# A Phenylalanine in a Loop: Binder Substitutions Against a Phage Terminal Repeat-Encoded Protein

The most distinctive feature of this site is a phenylalanine held out on a loop of the target, a greasy aromatic ring that a binder can surround. The target is the terminal repeat-encoded protein from an unclassified member of the Twortvirinae, a group of bacteriophages, and the sequence shown may be one domain of it. The binder is a minibinder of 66 residues.

Target sequence: MISRKDLFNRVDNSINNLTEEEIKHGEKILKKLDKRVKEVAYRGGDLVHFPFFIRPTLGTVKYVVDRLENLGYDVQVHDGDAGYYINIYLNKG

Starting binder sequence: QSLYEAAVYYYYKLQRSGGLPSSLKELARRVYRLMLREYGDVFDDDDDEDFEEFFIFFKRVIKKLQ

Predicted starting complex, target first:
């Protein structure tokens, strides 16, 4: 029987160990986000709102958020009664 | 407004117009298309994979209304 401590360690490790499927899913989301960021910026908007019908895996979301933050974007993930969504804030500078 | 509230809104809008299809999947397809037209910056992808995710979501919406 796995100990409670080892179970929590496995959960932490799974968040840090991305599967090929999660990377592929994250890249698809990033492609959609790229299109939306360009469209919103072209219109002079400052918020990209990207909701999900089905909650992605934590690994997929981590991949997407890490990539966006490394590119310098201000990103917020929301998970609650209003649904699961990513907001990207496009600051004017 | 959440995706749930939008789906419920368009479901009842279709019901009130008297045009509900006989199959749940066709109903979901009609709601999905209405949501995409109204929320163009949310989902505008014609990918069948996106609709299949919506269909799973929509079944949950209908279950919640019971």
């Amino acid at each position: 029987m796995i100990s409670r401590k080892d179970l929590f360690n496995r959960v932490d490790n799974s968040i840090n160990n991305l599967t090929e499927e999660e990377i592929k899913h994250g890249e698809k989301i990033l492609k959609k986000l790229d299109k939306r960021v360009k469209e919103v910026a072209y219109r002079g908007g400052d918020l990209v709102h990207f909701p999900f019908f089905i909650r992605p895996t934590l690994g997929t979301v981590k991949y997407v958020v890490d990539r966006l933050e490394n590119l310098g974007y201000d990103v917020q993930v929301h998970d609650g009664d209003a649904g699961y969504y990513i907001n990207i804030y496009l600051n004017k500078g | 407004q959440s995706l749930y509230e939008a789906a419920v809104y368009y479901y009842y809008k279709l019901q009130r117009s008297g045009g509900l299809p006989s199959s749940l999947k066709e109903l979901a397809r009609r709601v999905y298309r209405l949501m995409l037209r109204e929320y163009g910056d949310v989902f505008d992808d014609d990918d069948d994979e996106d609709f299949e995710e919506f269909f799973i979501f929509f079944k949950r919406v209908i279950k919640k209304l019971q």

The exposed ring is target F53. In the starting model, binder residues L3, Y32, F43, F54 and F57 all touch it. Close by, the target offers I54 on the same loop, the strand residues H49, F50 and P51, and a helix carrying the positive charges K28, K32 and R36. Binder acids D47 and E49 form salt bridges with K28, and D50 forms one with K32. At the end of binder helix 2, D41 and V42 each use their backbone to hydrogen-bond R36.

The structures and the verdicts below come from computed predictions, not from measured binding, and whether any of these designs really binds is unknown. Each variant is compared with the parent sequence, meaning the design that currently leads. A substitution is carried forward only if the variant is predicted to beat that parent.

## D50→W

How does the D50→W substitution alter the predicted interaction between binder and target, when made in the starting design?

Result: The interaction is predicted to be diminished, and the parent sequence stays as it is. D50 sits on binder helix 3, where its negative charge pairs with target K32. The model of the W50 variant is not settled enough to say what the new side chain touches. A likely reason for the drop is that tryptophan, large and uncharged, cannot replace a salt bridge to lysine.

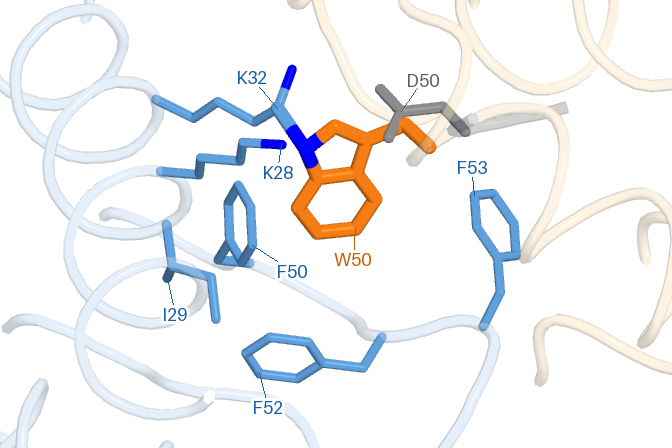
Close-up of D50→W, with the old side chain in gray, the new one in orange and target residues in blue, including K28, K32 and F53. These views use one predicted model apiece and draw its polar contacts as dashes; only those that persist from model to model count as bonds in the text.

## D41→Y

Is the D41→Y variant predicted to bind the target less well than the parent sequence?

Result: No, it is predicted to bind far better, and Y41 joins the parent sequence. Position 41 lies near the end of binder helix 2. As aspartate, it offers only a backbone hydrogen bond to target R36. As tyrosine, its side chain lies against R36 and F50 and hydrogen-bonds the backbone of H49. Nearby, L3 now also touches F52, Y39 reaches P51, and V42 makes its backbone hydrogen bond to K32, while F43 lets go of P51. The gain plausibly comes from a side chain that is both aromatic and able to hydrogen-bond, where the aspartate side chain made no contact of its own.

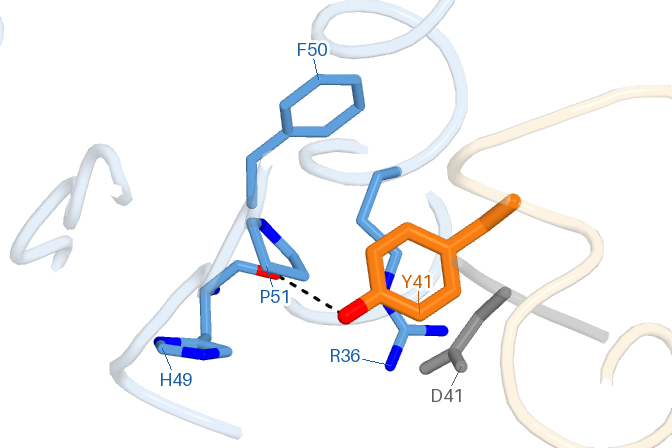
Close-up of D41→Y beside target residues R36, H49, F50 and P51.

## F54→K

Suppose K54 were present in the parent sequence, which now carries Y41. Would this binder be predicted to become a poorer one?

Result: Yes, a much poorer one by prediction, so F54 is kept. F54 is on binder helix 3, with its ring against target F53. With lysine there, the predicted complex is too uncertain for its contacts to be read. The probable problem is polarity: a charged lysine is a poor partner for a greasy aromatic ring.

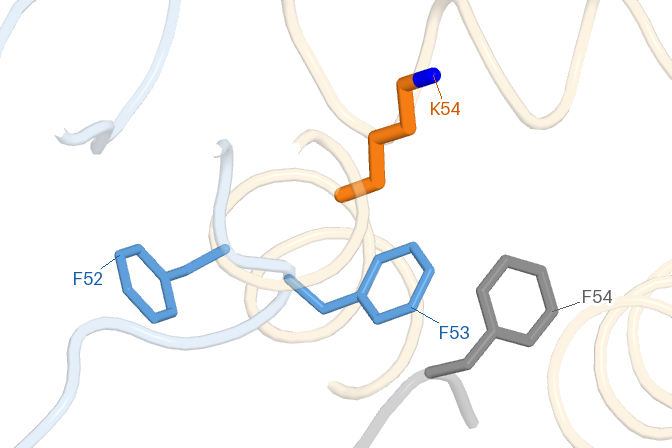
Close-up of F54→K near target residues F52 and F53.

## D50→N

Suppose someone swapped in N50 for D50. Would that be a predicted upgrade for binding?

Result: No, it is a large predicted downgrade, and D50 stays. In the Y41 parent, D50 forms salt bridges with both K28 and K32 of the target. Asparagine is almost the same size but carries no charge, so the likely cost is the loss of those two ionic pairs. The variant's own pose is not dependable enough to show what N50 does instead.

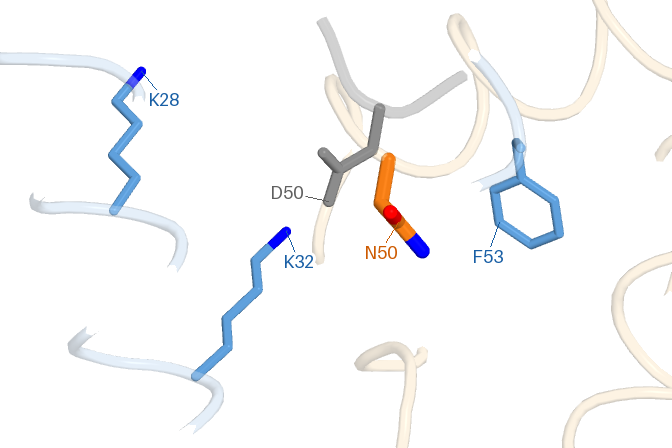
Close-up of D50→N with target residues K28, K32 and F53.

## Y41→M

If Y41→M were the only difference from the parent sequence, would predicted binding remain the same?

Result: No, it would decrease greatly, by prediction, and Y41 remains. Y41 touches target R36 and F50 and hydrogen-bonds the backbone of H49; M41 keeps only R36. Next door, V42 loses its backbone hydrogen bond to K32 and its contacts with F50 and P51. Methionine is greasy enough to lie along R36, but it has neither an aromatic ring nor a hydroxyl, which may be why the rest of the contact is lost.

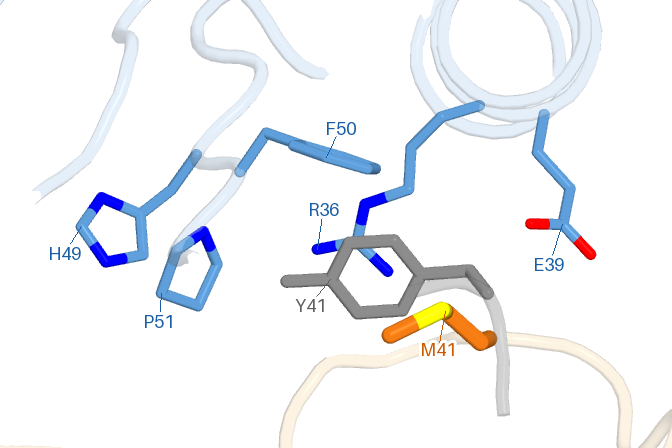
Close-up of Y41→M with target residues R36, H49, F50 and P51.

## Y41→F

How does the Y41→F substitution alter the predicted interaction between binder and target?

Result: The interaction is predicted to be diminished, and Y41 is retained. Phenylalanine keeps the ring and removes only the hydroxyl. The hydrogen bond to the backbone of target H49 disappears as expected, and the contact with F50 goes too, leaving R36. The inference is that the ring alone is not enough here and that the hydroxyl earns part of the tyrosine's value.

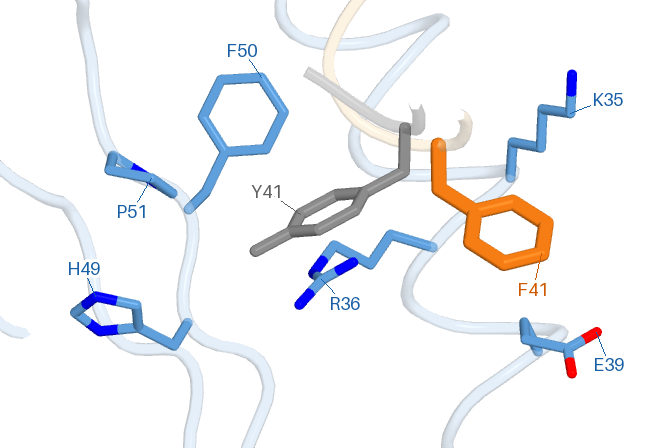
Close-up of Y41→F with target residues R36, H49, F50 and P51.

## D50→E

Is the D50→E variant, which preserves the negative charge, predicted to bind the target less well than the parent sequence?

Result: Yes, far less well by prediction, so D50 stays in place. E50 holds its salt bridge with target K32 but loses the one with K28. V42, over on helix 2, also gives up its backbone hydrogen bond to K32 and its contacts with F50 and P51. Glutamate is longer than aspartate by one carbon, and that extra length may suit this spot poorly. Charge at position 50 therefore seems necessary but not sufficient.

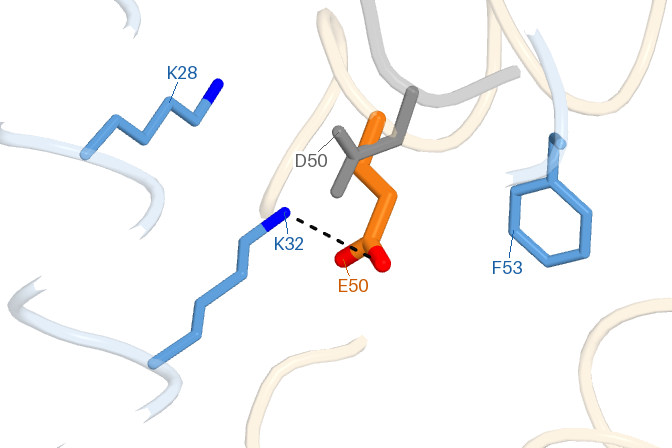
Close-up of D50→E with target residues K28, K32 and F53.

## D50→A

Suppose A50 were present instead of D50. Would this binder be predicted to become a poorer one?

Result: Yes, a poorer one by prediction, and the parent sequence is unchanged. Alanine is small and uncharged. Both salt bridges, to target K28 and K32, are gone, and A50 has only a faint contact with F53. The loss of charge facing two lysines is the simplest explanation.

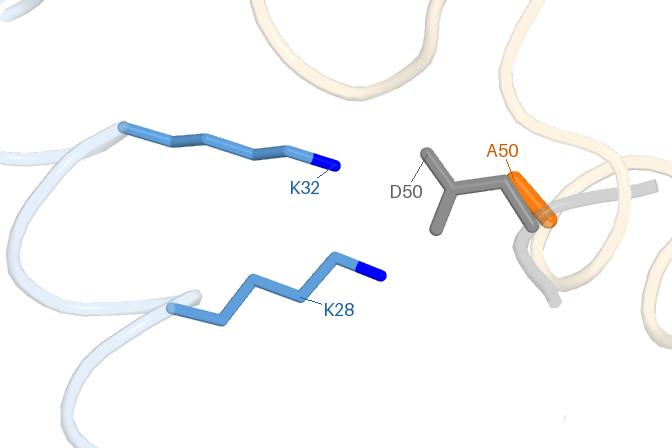
Close-up of D50→A with target residues K28 and K32.

## F54→L

Suppose someone swapped in L54 for F54. Would that be a predicted upgrade for binding?

Result: No, it is a large predicted downgrade, and F54 is kept. Leucine is still greasy, but it has no aromatic ring to set against target F53. The prediction does not settle on a reliable pose, so the new contacts cannot be described. The outcome suggests that being hydrophobic is not enough at this position.

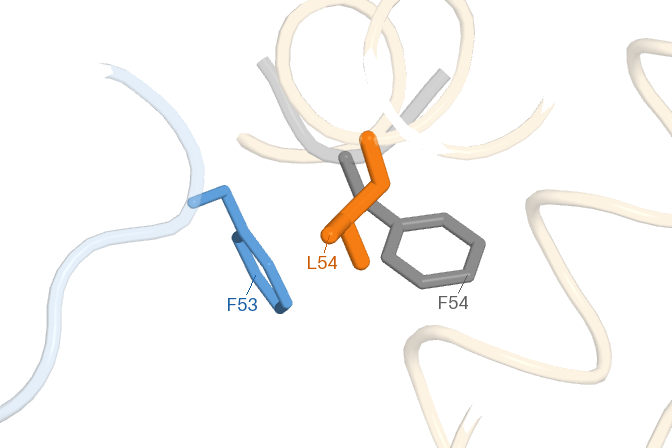
Close-up of F54→L near target residue F53.

## Y41→N

If Y41→N were the only difference from the parent sequence, would predicted binding remain the same?

Result: No, it would decrease greatly, by prediction, and Y41 remains. N41 holds no lasting contact with the target, so the touches on R36 and F50 and the hydrogen bond to the H49 backbone all vanish. V42 also loses P51. Asparagine is polar and can hydrogen-bond, but it is probably too small, and lacks the ring, to do tyrosine's work.

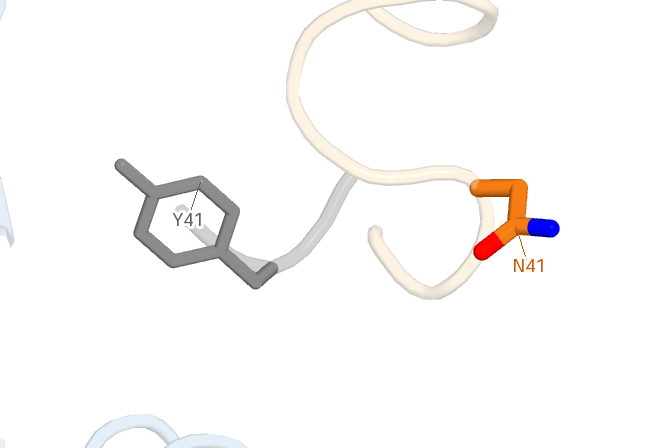
Close-up of Y41→N, in which no target residue is close enough to be drawn.

## V42→Y

How does the V42→Y substitution, right beside Y41, alter the predicted interaction between binder and target?

Result: The interaction is predicted to be greatly diminished, so V42 stays. V42 ends binder helix 2, where its side chain meets target F50 and P51 and its backbone hydrogen-bonds K32. Y42 has only weak contacts with K32, K35, R36 and E39. The neighbors suffer as well: Y41 loses F50 and its hydrogen bond to the H49 backbone, and Y39 loses P51. Tyrosine is much bulkier than valine, and that bulk may be what disturbs the surrounding contacts.

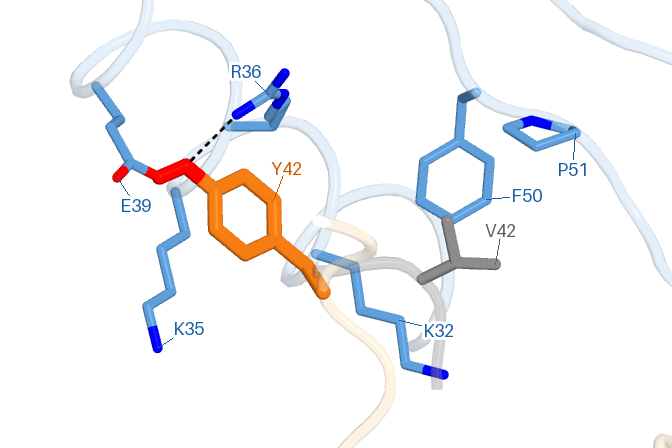
Close-up of V42→Y with target residues K32, K35, R36, E39, F50 and P51.

## D47→G

Is the D47→G variant predicted to bind the target less well than the parent sequence?

Result: Yes, far less well by prediction, and D47 is retained. D47 lies in the loop before binder helix 3 and forms a salt bridge with target K28. Glycine has no side chain to offer, and G47 shows no stable contact with the target. The missing charge is the likely cause.

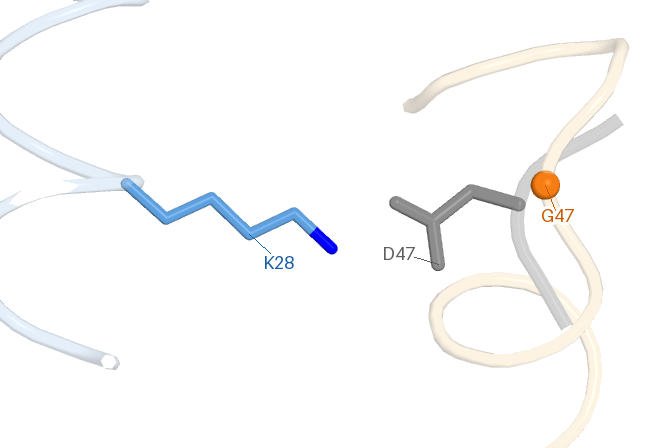
Close-up of D47→G with target residue K28.

## D50→Y

Suppose Y50 were present instead of D50. Would this binder be predicted to become a poorer one?

Result: Yes, a much poorer one by prediction, and D50 stays. This happens even though Y50 makes plenty of contacts: it touches target K32, F50 and F53 and hydrogen-bonds the backbone of P51. The binder's pose shifts, however. Y39 gains H49 and D44 gains a salt bridge with K35, while L3 loses F52, Y41 loses F50 and V42 loses its backbone hydrogen bond to K32. A plausible reading is that the new contacts do not repay the loss of the acid's charge and of the parent's arrangement.

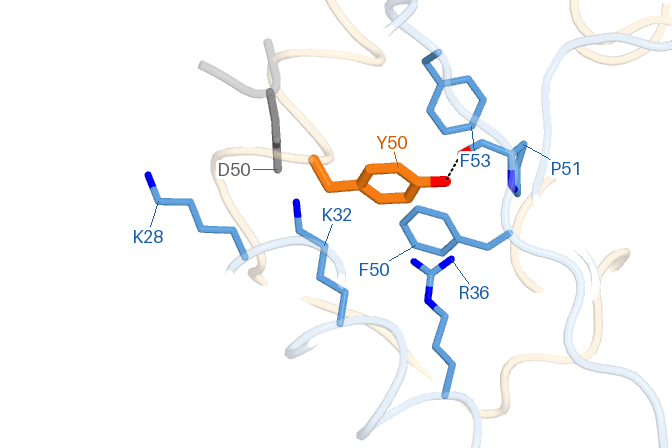
Close-up of D50→Y with target residues K28, K32, F50, P51 and F53.

## F54→A

Suppose someone swapped in A54 for F54. Would that be a predicted upgrade for binding?

Result: No, it is a large predicted downgrade, and F54 is kept. A54 still touches target F53, and binder residues M35 and F58 move into contact with it too. A simple list of contacts would therefore not foretell so large a drop. Alanine is far smaller than phenylalanine and has no ring, so its contact with F53 is probably a much weaker one.

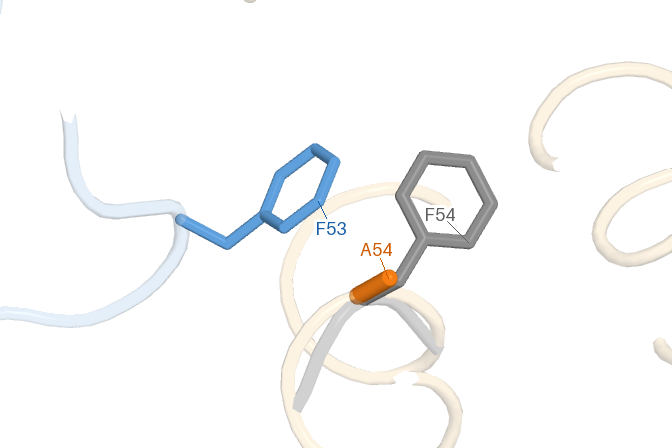
Close-up of F54→A with target residue F53.

## E53→D

If E53→D were the only difference from the parent sequence, would predicted binding remain the same?

Result: No, it would increase, by prediction, and D53 joins Y41 in the parent sequence. Position 53 is on binder helix 3. E53 has only slight contact with target H25, F53 and I54, whereas the shorter D53 settles against I54. Elsewhere, Y41 loses its contact with F50 and V42 loses P51. With one contact firmer and two gone, the contacts do not clearly explain the improvement.

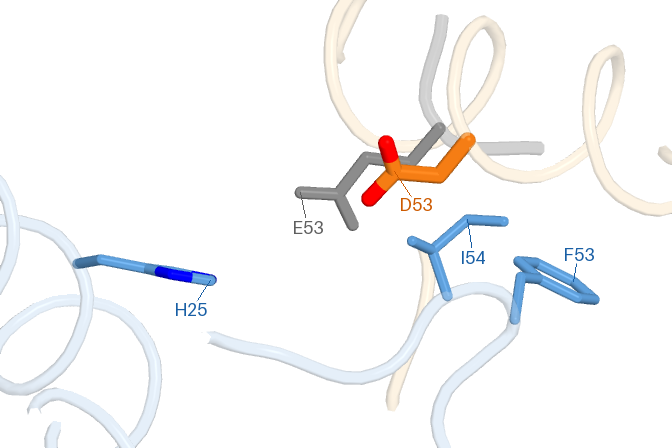
Close-up of E53→D with target residues H25, F53 and I54.

## S2→F

How does the S2→F substitution alter the predicted interaction between binder and target, in the parent that carries both Y41 and D53?

Result: The interaction is predicted to be greatly diminished, and S2 stays. S2 sits in the loop at the start of the binder, against target A82. F2 has only a slight contact with A82, and Y39 loses P51. Phenylalanine is much larger than serine and may simply be too big for this spot.

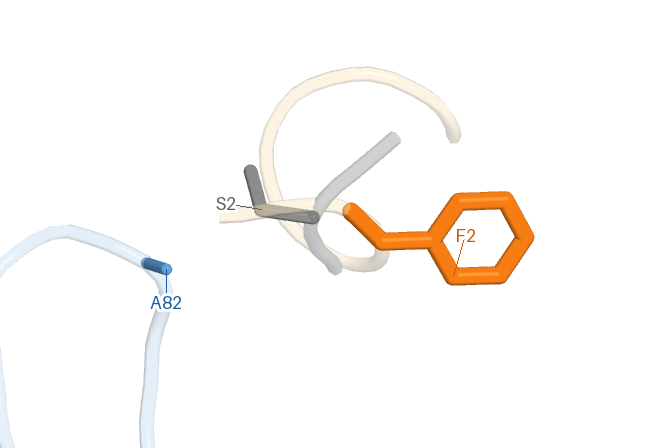
Close-up of S2→F with target residue A82.

## The leading design

The overall best is the starting design with two substitutions, D41→Y and E53→D. It is predicted to be far better than the start, and its modelled interface is a confident one.

Final binder sequence: QSLYEAAVYYYYKLQRSGGLPSSLKELARRVYRLMLREYGYVFDDDDDEDFEDFFIFFKRVIKKLQ

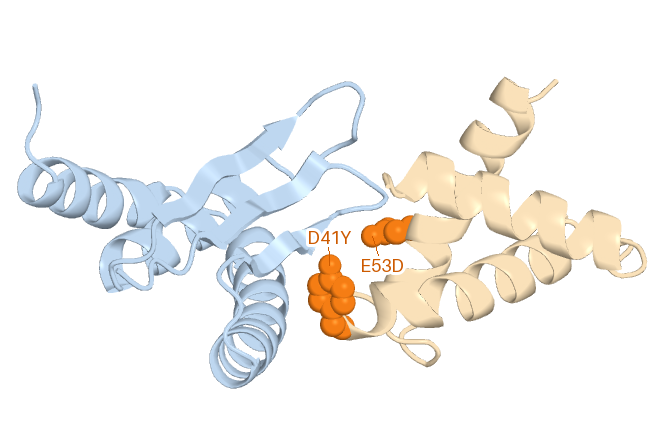
The whole final complex, with the target in pale blue, the binder in pale orange and the side chains that differ from the start as orange spheres.

## What this target wants from a binder

The predictions favor an aromatic side chain against target F53. At binder position 54, lysine, leucine and alanine all fall far behind phenylalanine, so neither greasiness nor mere contact replaces the ring. L3, Y32, F43 and F57 also touch F53, but they were never varied, so their individual worth is untested.

The target's lysines call for acids, precisely placed. At position 50, aspartate is predicted to beat tryptophan, asparagine, glutamate, alanine and tyrosine. The glutamate result warns that the right charge on a longer side chain can still fail. At position 47, aspartate is favored over glycine, the only alternative tried. E49 also pairs with K28 but was not varied.

Beside R36 and H49, the predictions favor tyrosine at position 41. Aspartate, methionine, phenylalanine and asparagine all do worse, which fits a need for both the ring and the hydroxyl.

Tight spots are best left small: valine at 42 and serine at 2 are each favored over a large aromatic, though each rests on a single comparison. At position 53, aspartate is favored over glutamate, for reasons the contacts leave open.

What to avoid, then, is removing or lengthening the acid at 50, giving up the ring at 54 or 41, and forcing bulk in at 42 or 2. The Y50 variant adds a broader caution: new contacts are no guarantee of a better predicted binder if the rest of the interface has to shift to make them.